A surface made largely of loops poses a mixed chemical problem: a binder must cover its nonpolar patches while replacing the water around its exposed backbone and charged side chains. The target here, an EfeO-type cupredoxin-like domain-containing protein from Lactobacillus, offered such a surface to a helical minibinder of 79 residues. Every structure described below, and every gain, loss or tie in affinity, was estimated by computation rather than measured.

Target sequence: MFFSNKQKQTIVVDKGYEPSEIHFKQGKPAEITFKVKTDNACLREVDFKSLDQKMDLFAPGKHQIAIPTDQKGEIPFVCGMDMFHGKIVVD

Starting binder sequence: ETEEEEIDAAFERREKAIEKLAEAFAKKYGDDAGEAFFTIGWNYNVRYALDVKNGKKSIEEARQQFEQLLEAAEAVLKQ

This is the structural model for those sequences.
Amino acid sequence: MFFSNKQKQTIVVDKGYEPSEIHFKQGKPAEITFKVKTDNACLREVDFKSLDQKMDLFAPGKHQIAIPTDQKGEIPFVCGMDMFHGKIVVD
Amino acid sequence: ETEEEEIDAAFERREKAIEKLAEAFAKKYGDDAGEAFFTIGWNYNVRYALDVKNGKKSIEEARQQFEQLLEAAEAVLKQ
């Protein structure tokens, strides 16, 4: 019931992250889903360093991650080779 | 099977419990109260899962802390 208010964002992974900047409102539930459209090995892994979480986007599964929104600020994410970058802004 | 699967299962159980309590708060105190409770509970749930994954808490510690949240919420609903 309250899950209909969850802030959901799909990030397409192809030539990088699209979108690469995501805004979530502080205090509300938030979730990212990665949709992979590439076999580029650089984009296999996404690393949310501030959360100490890594995801293998080539593994089977939905590639979903719940994002904490209790603190305002930025939550960066990068590919495994630190070539492609994105960020989540909680405001 | 795995520790990560156990953490994910615990997250889902806690999320459902939080939703049920939020519905009870909404029925007794109005939709704004239910939404506020759900918002707070959901972020606690994300932090419990992260703390376990990062070695800051055991699964049992996270479960015990969540049970304290449930007890406090149930006490408010009994007033």

The binder's second helix made most of the starting contacts. Its F38, W42, V46 and L50 lay along a stretch of the target that included F3, P29, A66 and P68, with polar contacts alongside. Each design was made from the best design so far and compared with it, and mutations were carried forward only if they improved on it.

The first design combined T39->R and N54->H in the second helix. T39 had hydrogen-bonded to the backbone of target G27, and N54 to target Q53 and the backbone of target L51. Predicted affinity was essentially unchanged. R39 gained a hydrogen bond to target S4 but sat near the like charge of target K28, which lost its salt bridge to binder E35. H54 kept only the backbone bond. Gains and losses may have cancelled.

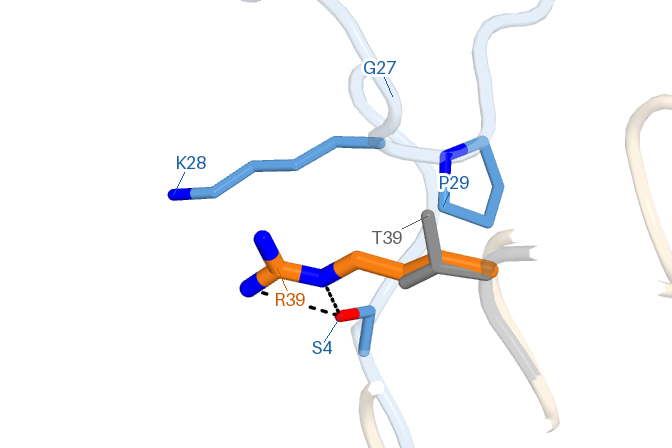
T39->R near target S4, G27, K28 and P29, with the old side chain in gray, the new one in orange and target residues in blue. Each close-up shows one of several predicted models, with close polar atoms joined by dashes; the description keeps to bonds found in a majority of the models.

E35->P replaced the glutamate that paired with target K28. This design was expected to bind about as well as the starting one. The proline rested against target F2, so either the salt bridge contributed little or the new nonpolar contact made up for it.

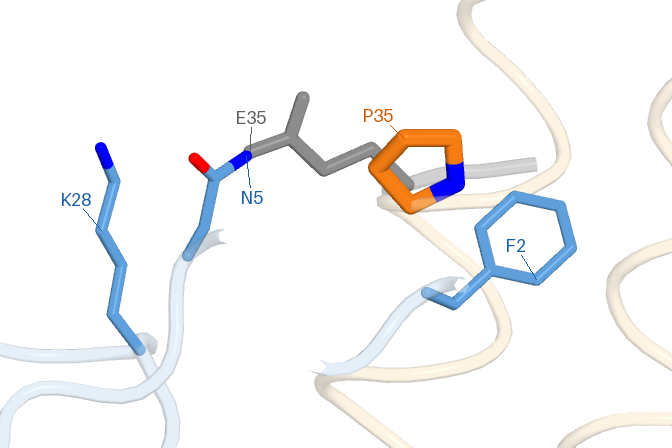
E35->P with target F2, N5 and K28.

R47->E reversed the charge of an arginine that lay against target P68 and formed a salt bridge with target D70. The mutation was expected to reduce affinity sharply, and the complex could not be modelled with confidence. A carboxylate here would probably face repulsion from D70, besides forfeiting the arginine's contacts.

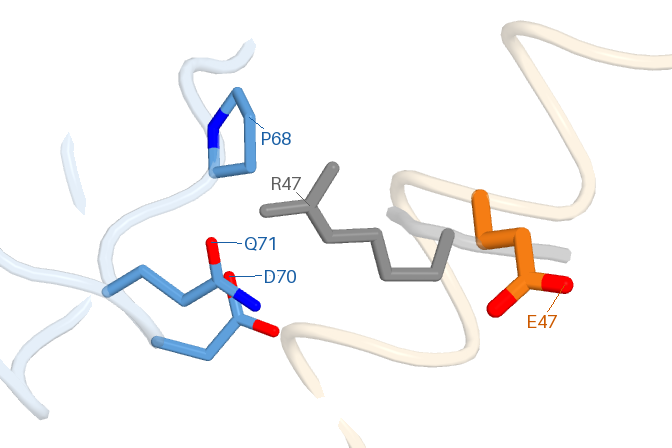
R47->E with target P68, D70 and Q71.

The next design paired F11->V with N43->A. F11, in the first helix, had only grazed target A66, whereas N43 hydrogen-bonded to the backbone of target T69 and D70 and to the T69 side chain. A weaker binder was expected, with no reliable bound structure. Alanine cannot make those side-chain bonds, which offered a likely explanation, although the valine may have contributed.

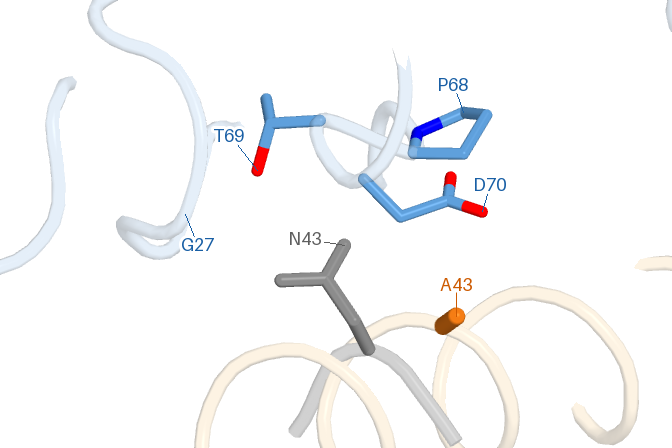
N43->A with target G27, P68, T69 and D70.

N43->D changed the same hydrogen-bonding asparagine alone, exchanging its amide for a carboxylate. Affinity was expected to fall steeply, and the binder's placement was again uncertain. Aspartate has nearly the same shape, but it cannot donate hydrogen bonds and would bring negative charge toward target D70. The site therefore seemed to need the chemistry of the amide as well as its size.

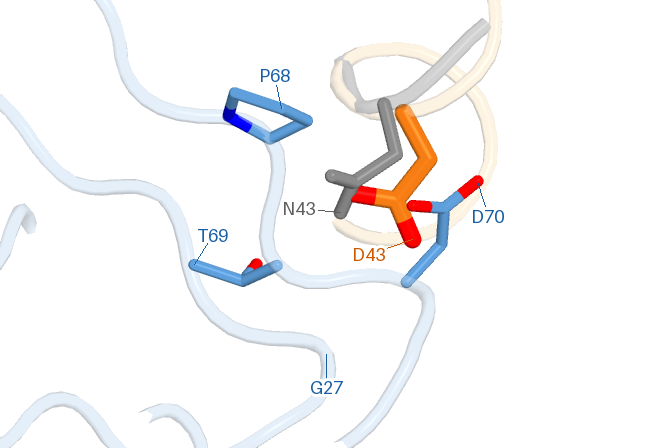
N43->D laid onto the earlier design's pose, with target G27, P68, T69 and D70.

In the first helix, E23->M replaced a glutamate that scarcely reached target M1. The mutation was expected to enhance affinity, and this became the best design so far. M23 lay against target F3, while binder N43 gained a hydrogen bond to the backbone of target G27. A flexible, nonpolar side chain probably suited the target's hydrophobic N-terminus better than a charged one.

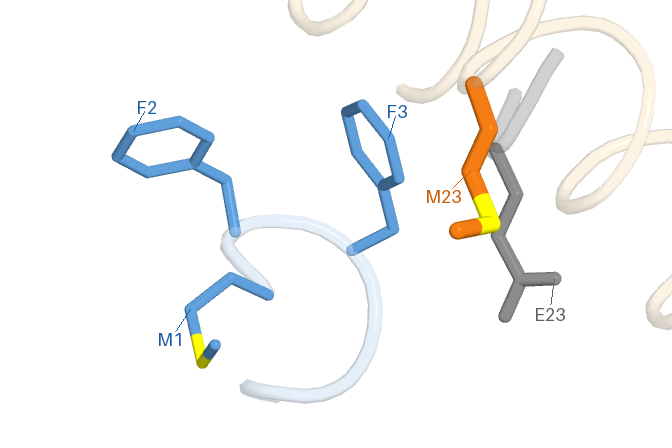
E23->M with target M1, F2 and F3.

E19->D and T39->N were then made together. E19 had brushed target F3, and T39 rested on target G27. This design was expected to be a much stronger binder, and both mutations were kept. D19 hydrogen-bonded to the backbone of target F2 and lay against F3, which binder E15 now also touched. N39 reached target P29 as well as G27. A closer fit at both places was plausible, but neither mutation could be credited alone.

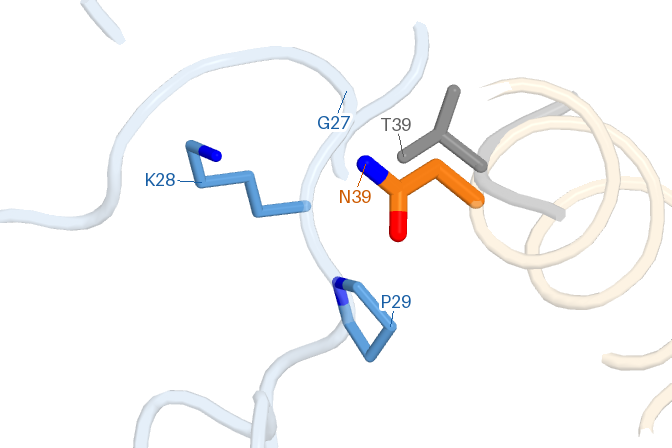
T39->N with target G27, K28 and P29.

N54->T altered the asparagine that touched target D52 and hydrogen-bonded to target L51 and Q53. Little change in affinity was expected. Threonine kept the contact with D52 but made neither bond, and binder E35 lost its salt bridge to target K28. As with the earlier histidine, the full set of bonds at position 54 appeared dispensable.

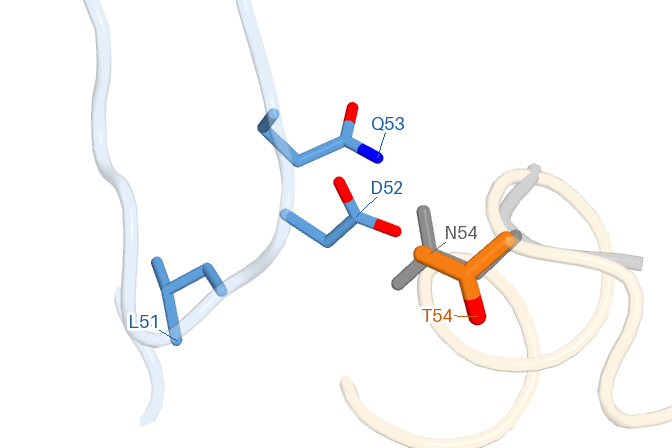
N54->T with target L51, D52 and Q53.

Another design combined E15->D with K53->I. E15 had touched target F3 and formed a salt bridge with target K6, while binder K53 lay along target Q53. The pair was expected to reduce affinity. D15 made no lasting contact, I53 hardly reached Q53, and binder L50 and N54 lost their contacts with that glutamine too. Binder D19 also lost its backbone bond. Either new side chain may have been too short for its partner.

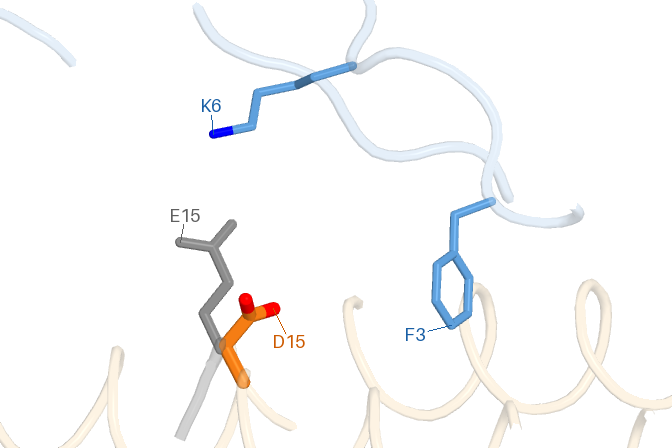
E15->D with target F3 and K6.

D19->Q and N43->R changed two residues bonded to the target's backbone, D19 at target F2 and N43 at target G27, T69 and D70. A far weaker binder was expected, and no trustworthy arrangement of the complex emerged. Arginine can donate hydrogen bonds but was probably too long for the asparagine's place. That reading agreed with the other mutations at position 43, though the glutamine's share was unknown.

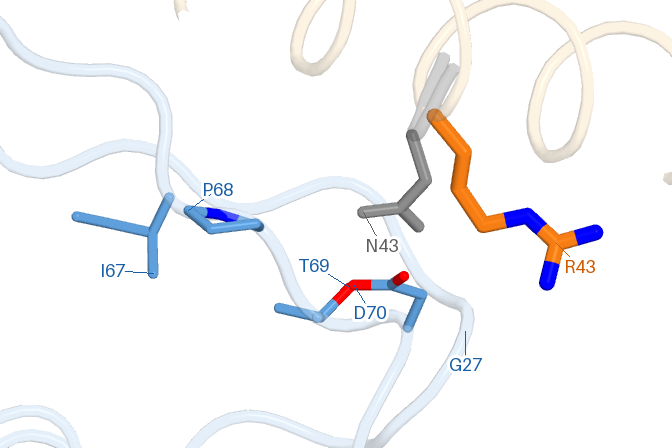
N43->R with target G27, I67, P68, T69 and D70.

K16->E and Y48->N involved a lysine that just skimmed target F3 and a tyrosine with no persistent target contact. Together they were expected to enhance affinity, giving a new best design so far. Neither new residue held a contact with the target, although binder F11 settled against target A66. The contacts did not clearly explain the gain, which may have been indirect.

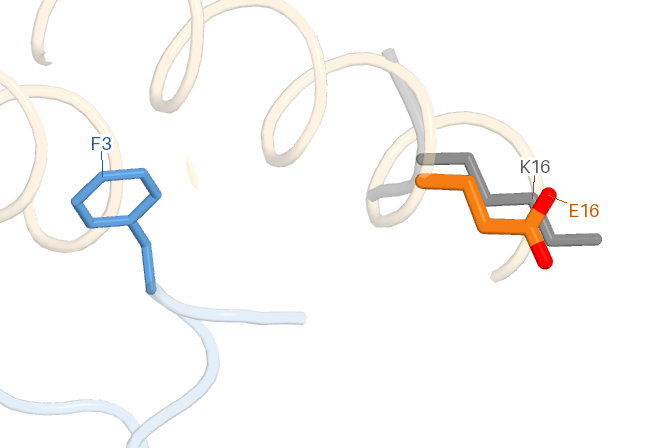
K16->E with target F3.

W42->D and R47->Y both fell in the middle of the interface. W42 had covered target P29, A30, A66 and I67, and R47 still paired with target D70. The design was expected to be a much weaker binder. D42 touched only P29, while Y47 lay against target P68 and D70, with a hydrogen bond in place of the salt bridge. Binder N43 also lost its bond to target G27. Uncovering the nonpolar patch and losing the charge pair could both have been costly.

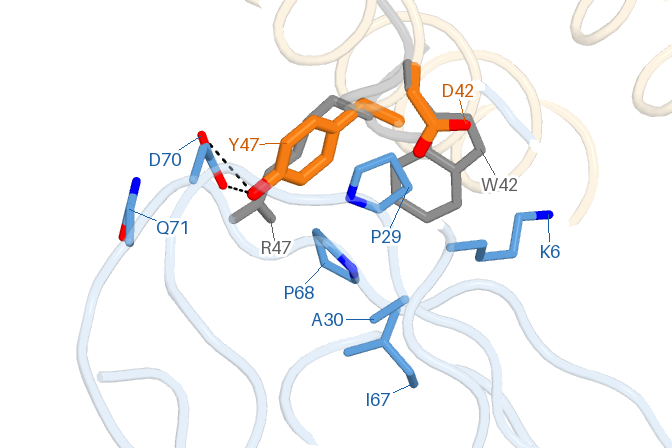
W42->D and R47->Y with target K6, P29, A30, I67, P68, D70 and Q71.

F38->H and L50->V changed the residues at either end of the binder's nonpolar stripe. F38 had rested on target F3 and P29, and L50 on target Q53 and P68. A large reduction in affinity was expected. H38 kept both partners, but V50 lost P68 and barely reached target L51 and Q53, and binder N54 lost its bond to Q53. Valine was probably too short, and the more polar histidine may also have been a poorer match for its hydrophobic neighbors.

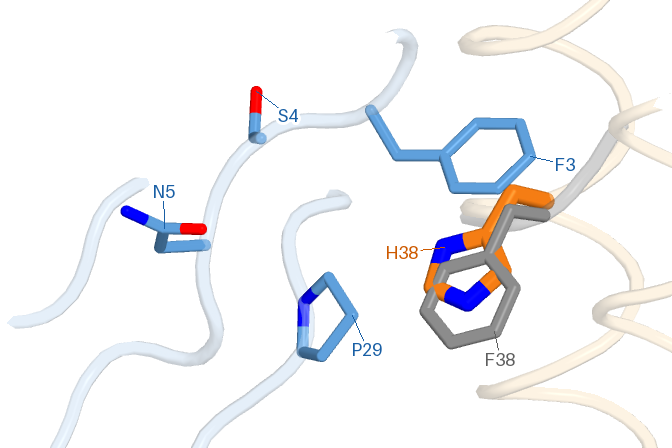
F38->H with target F3, S4, N5 and P29.

F11->L replaced the ring that now touched target A66. Expected affinity stayed about level. The leucine made no steady contact, but binder V46 now touched A66, suggesting that the ring was not essential at this edge of the site.

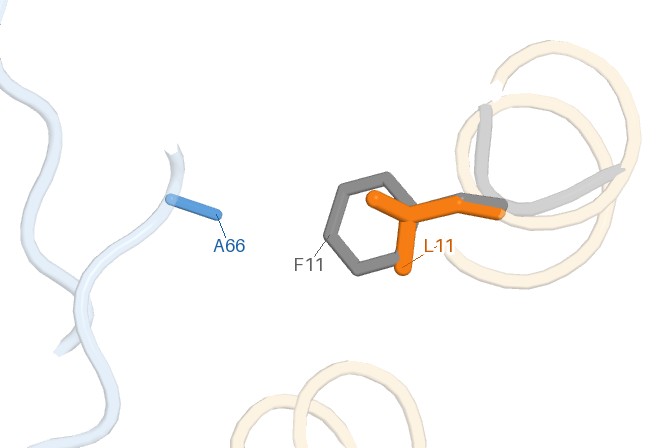
F11->L with target A66.

A22->E and E35->K came next. A22 had no regular partner on the target, and E35 by now only grazed target N5 and K28. The combination was expected to weaken binding greatly, and it left the bound structure in doubt. Since proline had been tolerated at position 35, loss of the glutamate seemed an insufficient cause. Repulsion between the new lysine and target K28 was possible, as was crowding by the larger residue at position 22.

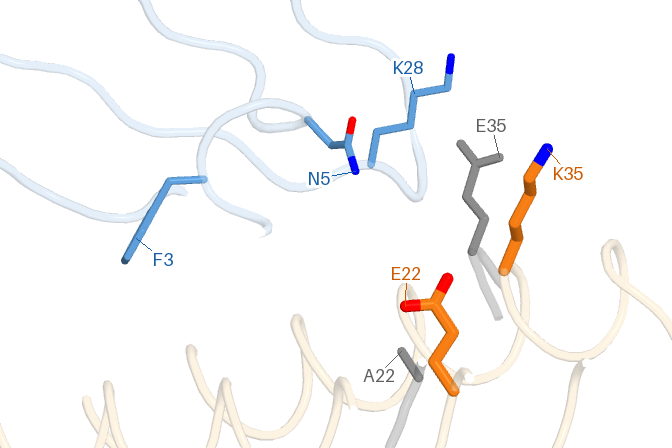
E35->K and A22->E with target F3, N5 and K28.

E16->K restored the original lysine, accompanied by Q65->A in the third helix. Neither old residue had a stable target contact. The design was expected to be neither a stronger nor a weaker binder, and the new residues also stayed clear of the target. This hinted that the earlier gain owed more to Y48->N than to K16->E, although the added alanine prevented a clean comparison.

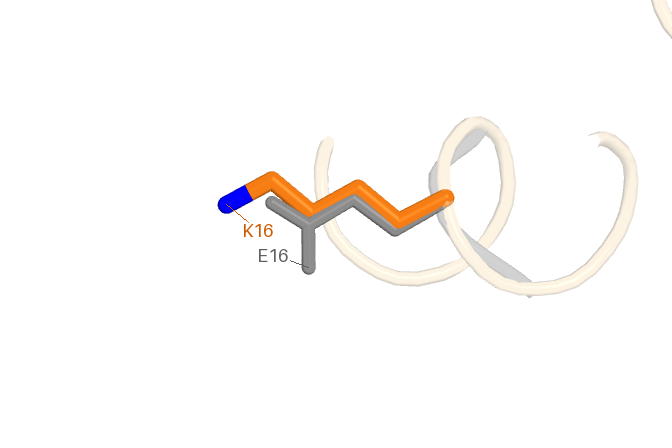
E16->K, with no target residue close enough to be drawn.

D19->A removed a carboxylate that, in the best design so far, touched target M1 and hydrogen-bonded to its backbone. No appreciable change in affinity was expected. Alanine only brushed target F2 and F3, so the hydrogen bond appeared unnecessary. The earlier gain from E19->D with T39->N may instead have come from removing the glutamate or from adding the asparagine.

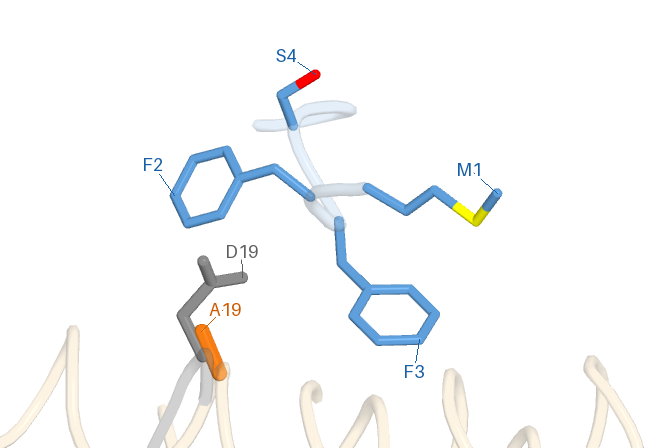
D19->A with target M1, F2, F3 and S4.

R47->Q and L50->A changed two residues that shared target P68. R47 also formed the salt bridge with target D70, and L50 touched target Q53. Affinity was expected to drop substantially, and the binder could not be placed reliably. Losing the positive charge and shortening the leucine were both plausible causes, consistent with the earlier designs at these positions.

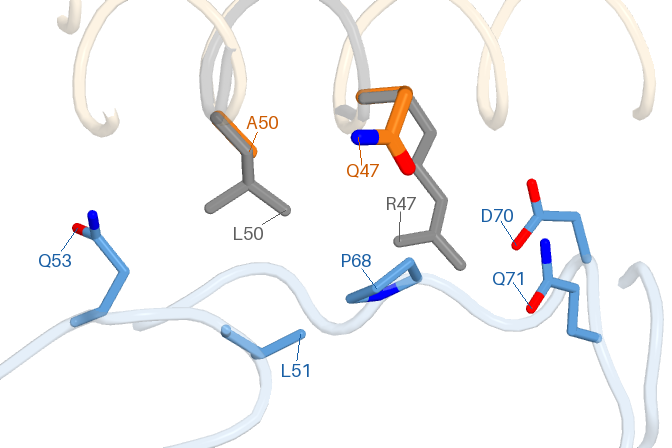
R47->Q and L50->A laid onto the earlier design's pose, with target L51, Q53, P68, D70 and Q71.

A26->Y was combined with W42->R. A26 made no sustained target contact, while W42 spanned target P29, A30, A66 and I67. The result was expected to be a far weaker binder. Y26 found no partner, and R42 kept only P29 while approaching the like charge of target K6. Both charged replacements for the tryptophan had thus lost most of its contacts, pointing to a need for a broad nonpolar surface, though neither was tested alone.

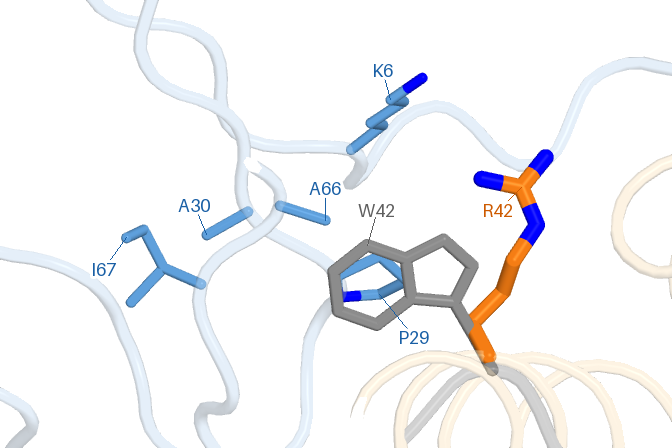
W42->R with target K6, P29, A30, A66 and I67.

The best design overall carried K16->E, E19->D, E23->M, T39->N and Y48->N. It was expected to be a much stronger binder than the starting design, and its interface was modelled with confidence.

Final binder sequence: ETEEEEIDAAFERREEAIDKLAMAFAKKYGDDAGEAFFNIGWNYNVRNALDVKNGKKSIEEARQQFEQLLEAAEAVLKQ

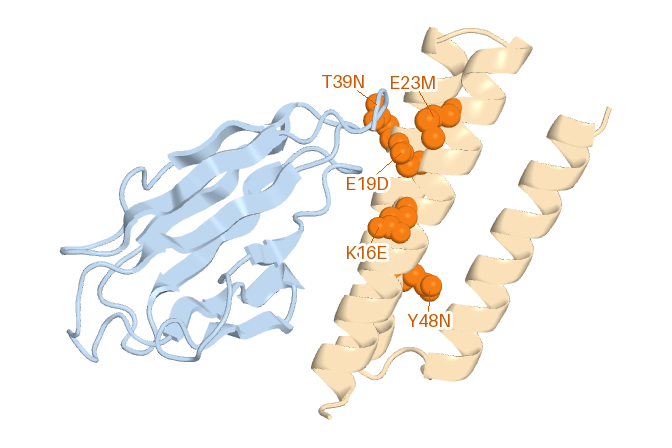
The final complex, with the target in pale blue, the binder in pale orange and the side chains that differ from the start as orange spheres.

For this target, the predictions favored a nonpolar stripe on the binder's second helix: F38 against target F3 and P29, W42 across target P29, A30, A66 and I67, and V46 and L50 against target P68. Beside it they favored a compact, neutral amide at binder position 43, bonded to target G27, T69 and D70, and an arginine at position 47 paired with target D70. These two positions had the clearest support, since an acidic residue at either was enough to cause a large predicted loss.

Around that core, the predictions favored methionine at binder position 23 against the target's hydrophobic N-terminus. Less certainly, they favored asparagines at positions 39 and 48 and long side chains at positions 15 and 53, reaching target K6 and Q53 respectively. Binder positions 11, 16, 19, 35 and 54 each tolerated some change. The changes to avoid were acidic residues near target D70 and, on the evidence of paired mutations, charge at binder position 42, a shorter side chain at position 50, and possibly histidine at 38, glutamate at 22 or lysine at 35.